A lone arginine stands among the helices that form the binding site on the Sporulation initiation factor Spo0A C-terminal domain-containing protein of the Terrabacteria group. It shares this surface with other polar side chains and a broad stretch of aliphatic and aromatic ones. The binder considered here is an 84-residue minibinder. All structures and outcomes described below are predicted by a model, and none has been measured in an experiment.

The target sequence, which may be a single domain of the protein, is: MLGIKKRDTKQVFKAIAYQQGVSVSEVKERIQSTIDEMYYSDDPDVQAEFSSYFGKKRPTPEEYVYTMATKIKY

The starting binder sequence is: SKEFYEKLRELRAKLANEDISPLGKVSMMSKFFLVQSDFLKKAKKVDSEEEIKKIAEKKVKKLEKIYDRDVEIQKKIKEEEENQ

Co-folded model of the target and the binder:
């Protein structure tokens, strides 16, 4: 838990958006689109893997990236 | 394709064990998912498995470039923080 919070992920998205010359909303929308491909997938293997981390929850881009990057169990 | 997702999984596992800050890991992972988003958009526009494989190969190289460049950047940032 030390050293990082979910709000720090938002600052990362801002820095990436600046570097790429796009809006923070576009960065988040692109990540959300990737999340939704898994969340709404008809593939049972994709569903099983996704739900092992998030259950039936639809995570925000910040929550998804934080969880996958830190492997911190909740 | 399978090649892209195997590389993505490999780099995520490797990143988890890197000696860099948690914020650095979040930054690199965010960039990986943007590459994944771009791969998905481009793969949907083609019907040929050969063309999908070519797109996957380009995106694998992009993932590797991001990893190699950014891991060094994050190690330098960590070293500077420790020397404050």
């Amino acid at each position: 838990m030390l050293g990082i919070k979910k709000r720090d992920t938002k600052q990362v998205f801002k820095a990436i958006a600046y570097q790429q010359g796009v809006s923070v909303s576009e960065v988040k929308e692109r990540i959300q689109s990737t999340i939704d491909e898994m969340y709404y997938s008809d593939d049972p293997d994709v569903q099983a893997e996704f739900s092992s981390y998030f259950g039936k929850k639809r995570p925000t881009p910040e929550e998804y990236v934080y969880t996958m990057a830190t492997k911190i169990k909740y | 394709s399978k090649e892209f997702y195997e590389k993505l999984r490999e780099l995520r596992a490797k990143l988890a064990n890197e000696d860099i800050s948690p914020l650095g890991k979040v930054s690199m992972m965010s960039k990986f998912f943007l590459v994944q988003s771009d791969f998905l958009k481009k793969a949907k526009k083609v019907d040929s498995e050969e063309e999908i494989k070519k797109i996957a190969e380009k995106k694998v190289k992009k993932l590797e470039k991001i990893y190699d460049r950014d891991v060094e950047i994050q190690k330098k940032i960590k070293e500077e923080e420790e020397n404050q």

Each candidate is made from the best design so far, called the parent, and is compared with it.

The first candidate mutates valine 26 to phenylalanine in the binder's second helix and is strongly favored by the calculation. The starting design cannot be placed reliably on the target, whereas Phe26 settles among the target's Ile4, Thr9, Val12, Phe13, Glu62, Val65 and Tyr66. A large aromatic ring probably fills this mostly hydrophobic pocket in a way that a short, branched side chain cannot. This candidate becomes the parent.

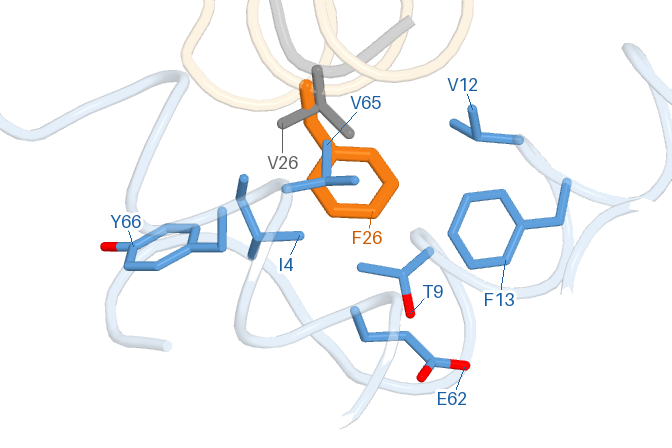
Valine 26 to phenylalanine, with the old side chain in gray, the new one in orange, and target residues including Val12, Phe13 and Tyr66 in blue. Only one of the repeated predictions is pictured each time, with dashes for its possible hydrogen bonds; only those that persist from model to model count as bonds in the text.

Farther along the same helix, leucine 40 to valine leaves the prediction essentially unchanged. Leu40 only grazes the target's Thr34 and Glu37, and Val40 keeps a faint contact with Glu37. So peripheral a side chain seems to have little to lose by being shortened, and the parent is retained.

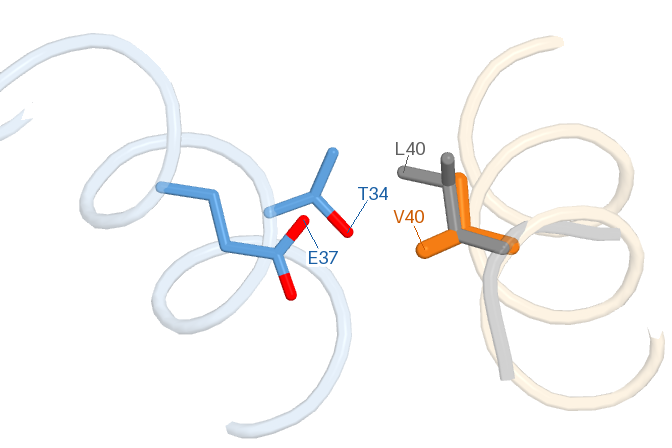
Leucine 40 to valine, beside the target's Thr34 and Glu37.

Serine 30 to isoleucine, also in the second helix, is expected to hurt considerably. The serine lies lightly against the target's Val12, Phe13, Ile16 and Val65, while isoleucine presses on Phe13, Ile16, Ile31 and Val65. Contacts with the target's Met1 and Gln20 appear elsewhere, but the binder's Arg12, Phe26 and Ser27 lose their packing against Met68, Glu62 and Val12, respectively. The added bulk may shift the helix out of its seat, and the mutation is dropped.

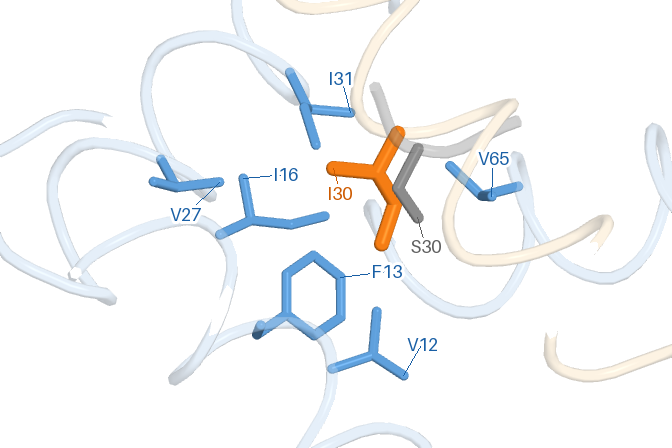
Serine 30 to isoleucine, facing the target's Phe13, Ile16, Ile31 and Val65.

The calculation strongly favors the next second-helix mutation, serine 37 to aspartate. Ser37 hydrogen-bonds to the target's Thr34, whereas Asp37 lies against the site's arginine, Arg30, and forms a salt bridge with it. Nearby, the binder's Phe33 and Leu34 gain backbone hydrogen bonds to Thr34 and Arg30, respectively, and Phe33 also meets the target's Val65. Charge pairing plausibly helps to seat this stretch of helix, and Asp37 is carried forward.

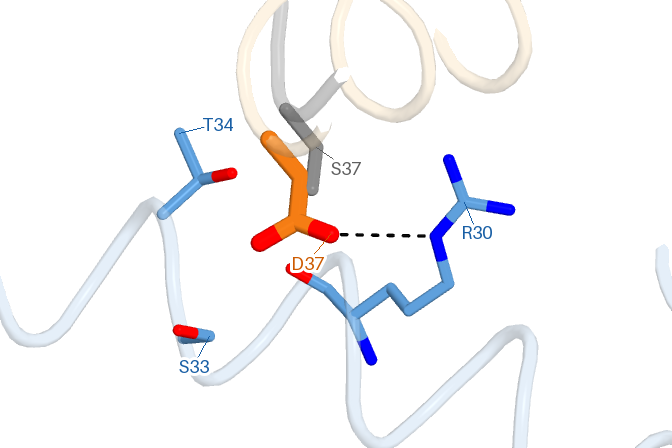
Serine 37 to aspartate, with the target's Arg30, Ser33 and Thr34.

In this new parent, aspartate 37 to phenylalanine is heavily disfavored. The ring rests against the target's Arg30 and Ser33 but cannot form the salt bridge, and the neighboring backbone hydrogen bonds and the Val65 contact that arrived with aspartate disappear. Nonpolar bulk appears to be a poor substitute on this polar patch, so Asp37 stays.

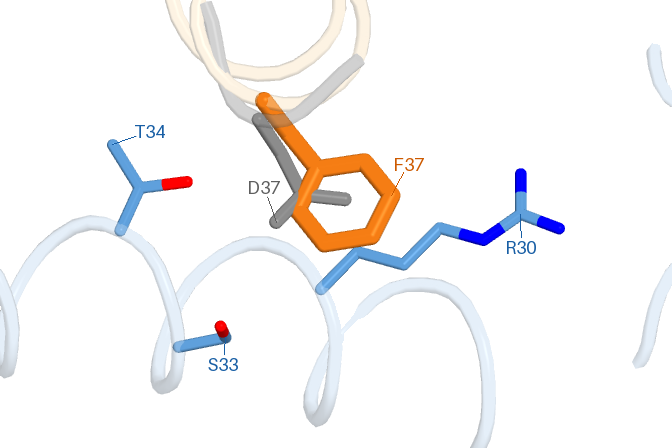
Aspartate 37 to phenylalanine, near the target's Arg30, Ser33 and Thr34.

Aspartate 37 to glutamine is likewise expected to hurt a great deal. Gln37 contacts the target's Arg30 and Thr34, yet the salt bridge and the backbone hydrogen bonds of the binder's Phe33 and Leu34 are again lost. This suggests that a longer, neutral side chain cannot do the work of the short carboxylate, even when it is polar. The parent stands.

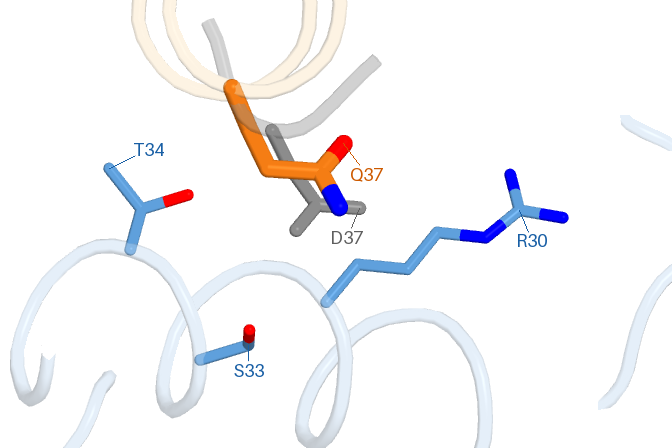
Aspartate 37 to glutamine, alongside Arg30, Ser33 and Thr34 of the target.

Near the start of the second helix, leucine 23 to alanine is disfavored by the calculation. Leu23 covers the target's Asp8 and Val12, while alanine only just reaches Ile4 and Val12. The likely cost is a loss of buried nonpolar surface next to the Phe26 pocket, and leucine is kept.

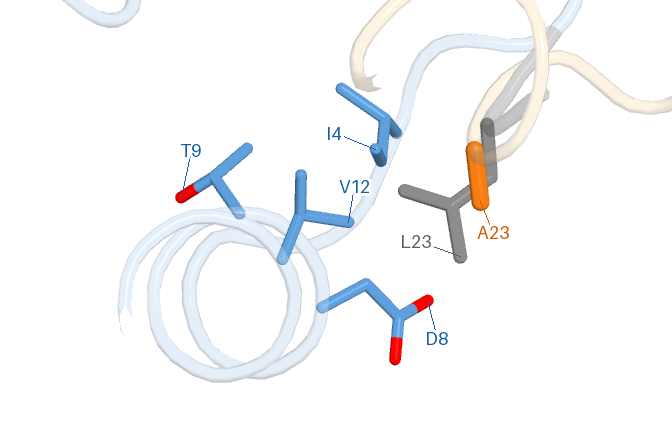
Leucine 23 to alanine, opposite the target's Ile4, Asp8, Thr9 and Val12.

A candidate combining phenylalanine 33 to proline with leucine 34 to glutamate is strongly disfavored. In the parent, Phe33 lies against the target's Tyr64, Val65 and Met68, and Leu34 against Val27, Arg30 and Ile31, but the variant has no dependable binding mode. Proline may disrupt the second helix, and glutamate may bring a charge into a partly hydrophobic patch. Their effects cannot be separated, and neither is adopted.

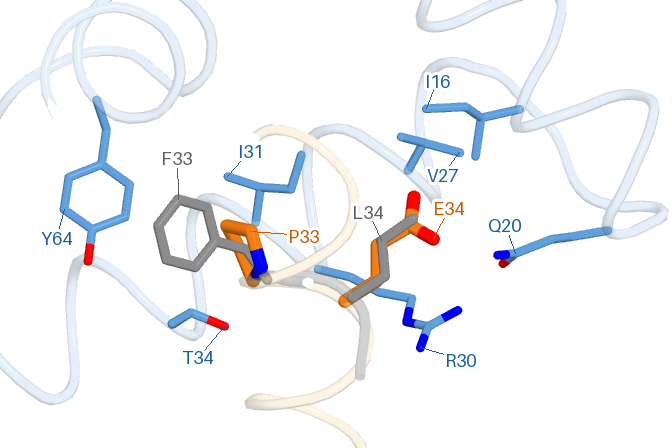
Phenylalanine 33 to proline and leucine 34 to glutamate, laid onto the parent's pose, with target residues including Val27, Arg30, Ile31 and Tyr64.

On its own, leucine 34 to tyrosine is expected to hurt severely. Leucine's fit against the target's Val27, Arg30 and Ile31 gives way to a complex too uncertain to interpret. The space may be unable to accept a longer, rigid ring with a polar tip, and Leu34 remains.

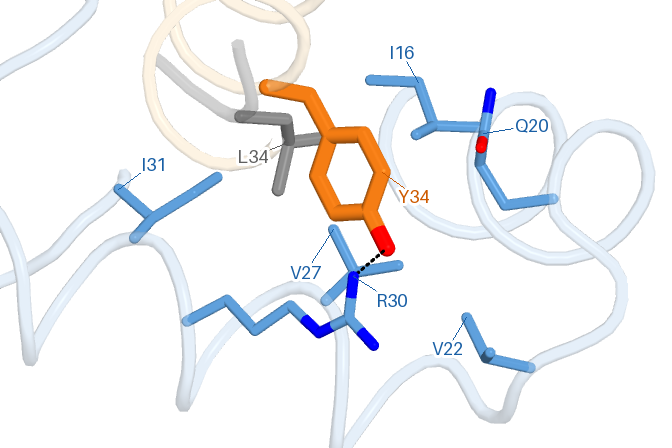
Leucine 34 to tyrosine, among target residues including Gln20, Val27, Arg30 and Ile31.

The calculation also strongly disfavors phenylalanine 26 to isoleucine. Without the ring that sits between the target's Phe13, Val65, Tyr66 and their neighbors, the binder again lacks a reliable placement, as it did with valine. Both aliphatic residues are hydrophobic, so the pocket seems to call for the size or flat shape of phenylalanine as well. The parent keeps Phe26.

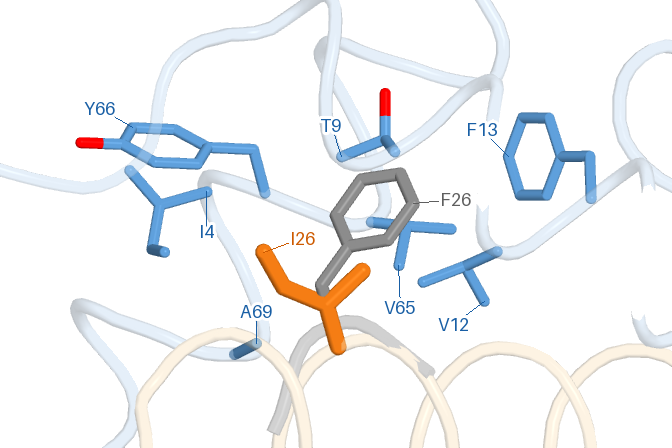
Phenylalanine 26 to isoleucine, with target residues including Phe13, Val65 and Tyr66.

Proline 22 to lysine, at the beginning of the second helix, makes no appreciable difference to the prediction. Pro22 rests on the target's Ile4, whereas lysine skims Gly3, Ile4 and Tyr66. The binder's Leu23 picks up packing against Ile4, and its Phe33 loses the backbone hydrogen bond to the target's Thr34. These small shifts may cancel, and the mutation is not retained.

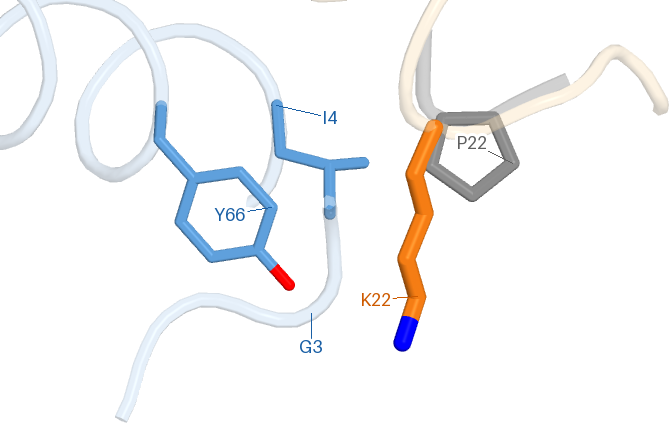
Proline 22 to lysine, next to the target's Gly3, Ile4 and Tyr66.

Leucine 23 to tyrosine is disfavored by a wide margin. Tyrosine meets the same target residues as leucine, Asp8 and Val12, so the contacts do not explain the result. Together with the alanine candidate, it suggests a preference for a medium-sized aliphatic side chain, and Leu23 stays.

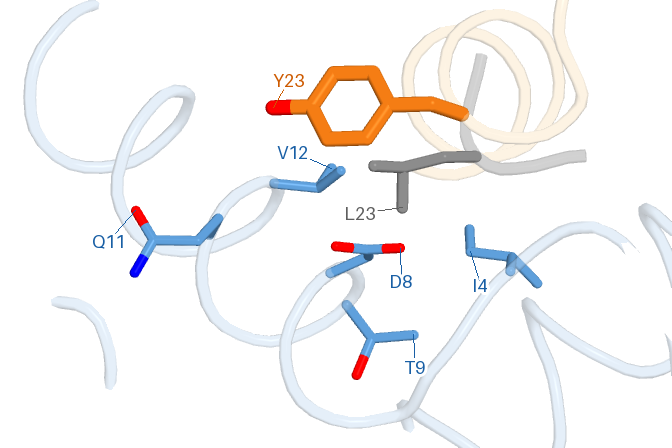
Leucine 23 to tyrosine, beside target residues including Asp8, Gln11 and Val12.

Serine 30 to methionine is expected to hurt substantially. The parent's serine makes only glancing contact with the target's Phe13, Ile16, Ile31 and Val65, and with methionine the model finds no convincing arrangement of the complex. A flexible side chain thus fares poorly, as the branched isoleucine did, which implies that there is little room here despite the hydrophobic surroundings. Serine is retained.

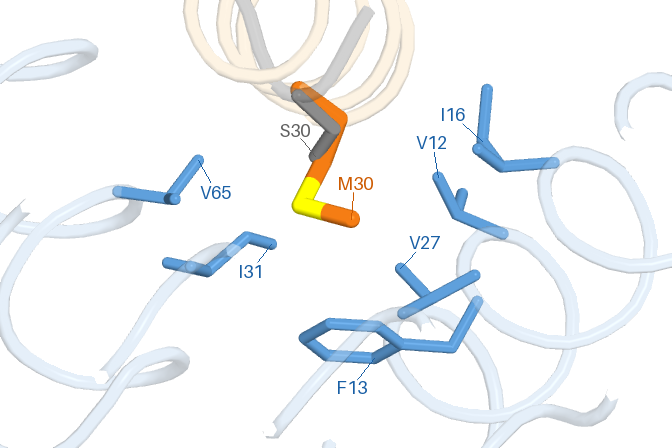
Serine 30 to methionine, opposite the target's Phe13, Ile16, Ile31 and Val65.

Phenylalanine 33 to threonine is favored by the calculation. Threonine gives up the ring's contacts with the target's Val65 and Met68, keeps Tyr64 and the backbone hydrogen bond to Thr34, and nestles against Ile31 and Thr34. Elsewhere, the binder's Arg12 gains a hydrogen bond to Tyr64, and its Asp37 a backbone hydrogen bond to Thr34. The smaller side chain may let the surfaces fit together more closely. This candidate is the new parent.

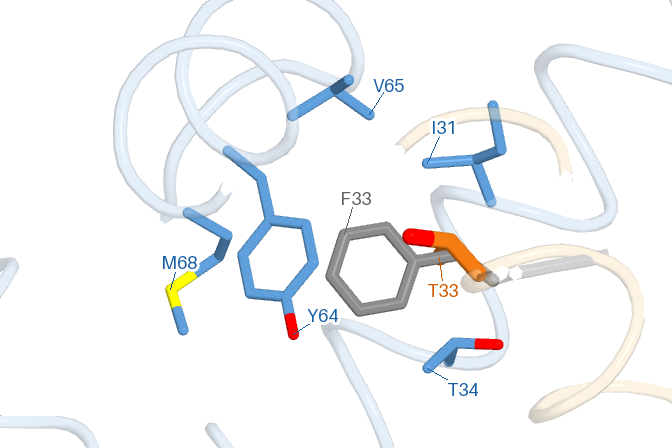
Phenylalanine 33 to threonine, with the target's Ile31, Thr34, Tyr64, Val65 and Met68.

Alanine 13 to isoleucine in the first helix, paired with proline 22 to isoleucine, is expected to help. Ala13 has no consistent contact, while Ile13 brushes the target's Ile72. Ile22 keeps proline's contact with the target's Ile4 and extends to Tyr66. Meanwhile, the binder's Arg12 trades its hydrogen bond to Tyr64 for bonds to the target's Tyr53 and the backbone of Met68 and Lys71. Both the added nonpolar contact and the rearranged arginine could contribute, but neither mutation can be credited alone. Both are carried forward.

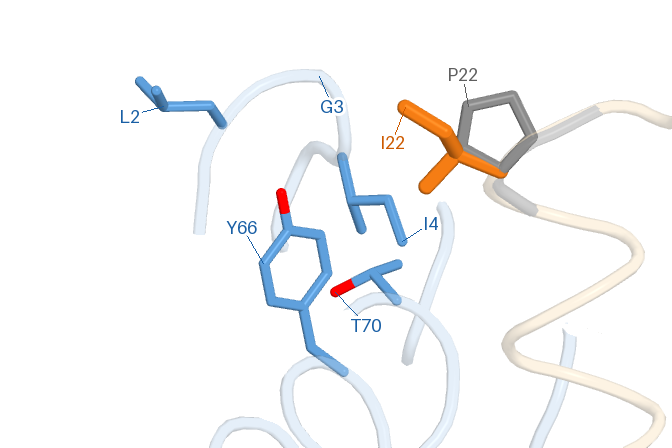
Proline 22 to isoleucine, near target residues including Ile4, Tyr66 and Thr70.

Asparagine 17 to methionine in the first helix, together with aspartate 37 to glycine, is expected neither to help nor to hurt. Met17, like the asparagine, only grazes the target's Ile72. Glycine gives up the salt bridge to the target's Arg30 and the hydrogen bonds to Ser33 and Thr34, leaving a faint contact with Thr34. The binder's Leu34 also loses its packing against Val27 and its backbone bond to Arg30. The contacts do not explain why these losses are tolerated, but the salt bridge appears dispensable in this combination. The parent is unchanged.

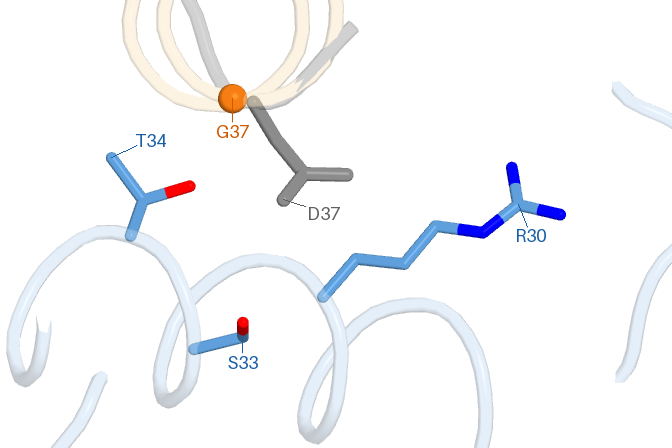
Aspartate 37 to glycine, beside the target's Arg30, Ser33 and Thr34.

The best design overall therefore carries Ile13, Ile22, Phe26, Thr33 and Asp37. The calculation strongly favors it over the start and predicts its interface with confidence.

Its sequence is: SKEFYEKLRELRIKLANEDISILGKFSMMSKFTLVQDDFLKKAKKVDSEEEIKKIAEKKVKKLEKIYDRDVEIQKKIKEEEENQ

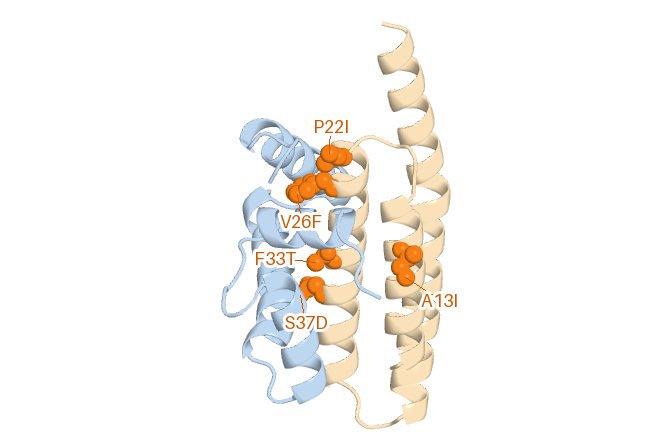
The whole final complex, with the target in pale blue, the binder in pale orange, and the side chains that differ from the start as orange spheres.

Against this target, the predictions favor a binder whose second helix carries most of the interface. They call for phenylalanine at position 26, in the pocket lined by the target's Phe13, Val65 and Tyr66, with medium-sized aliphatic leucines at 23 and 34. Position 30 is best kept small, and threonine is preferred to phenylalanine at 33. At 37, facing the target's Arg30, aspartate is favored over serine, glutamine and phenylalanine, although glycine is tolerated alongside Met17 in a later parent. Isoleucines at 13 and 22 are favored as a pair, while position 40 accepts leucine or valine. The modelled interface also includes the hydrogen bonds of the binder's Arg12, the nonpolar contacts of its Met29 and a salt bridge from its Lys44 to the target's Glu37, none of them tested by mutation. The predictions argue against smaller branched residues at 26, bulk at 30, tyrosine at 23 or 34, alanine at 23, and the combination of proline at 33 with glutamate at 34.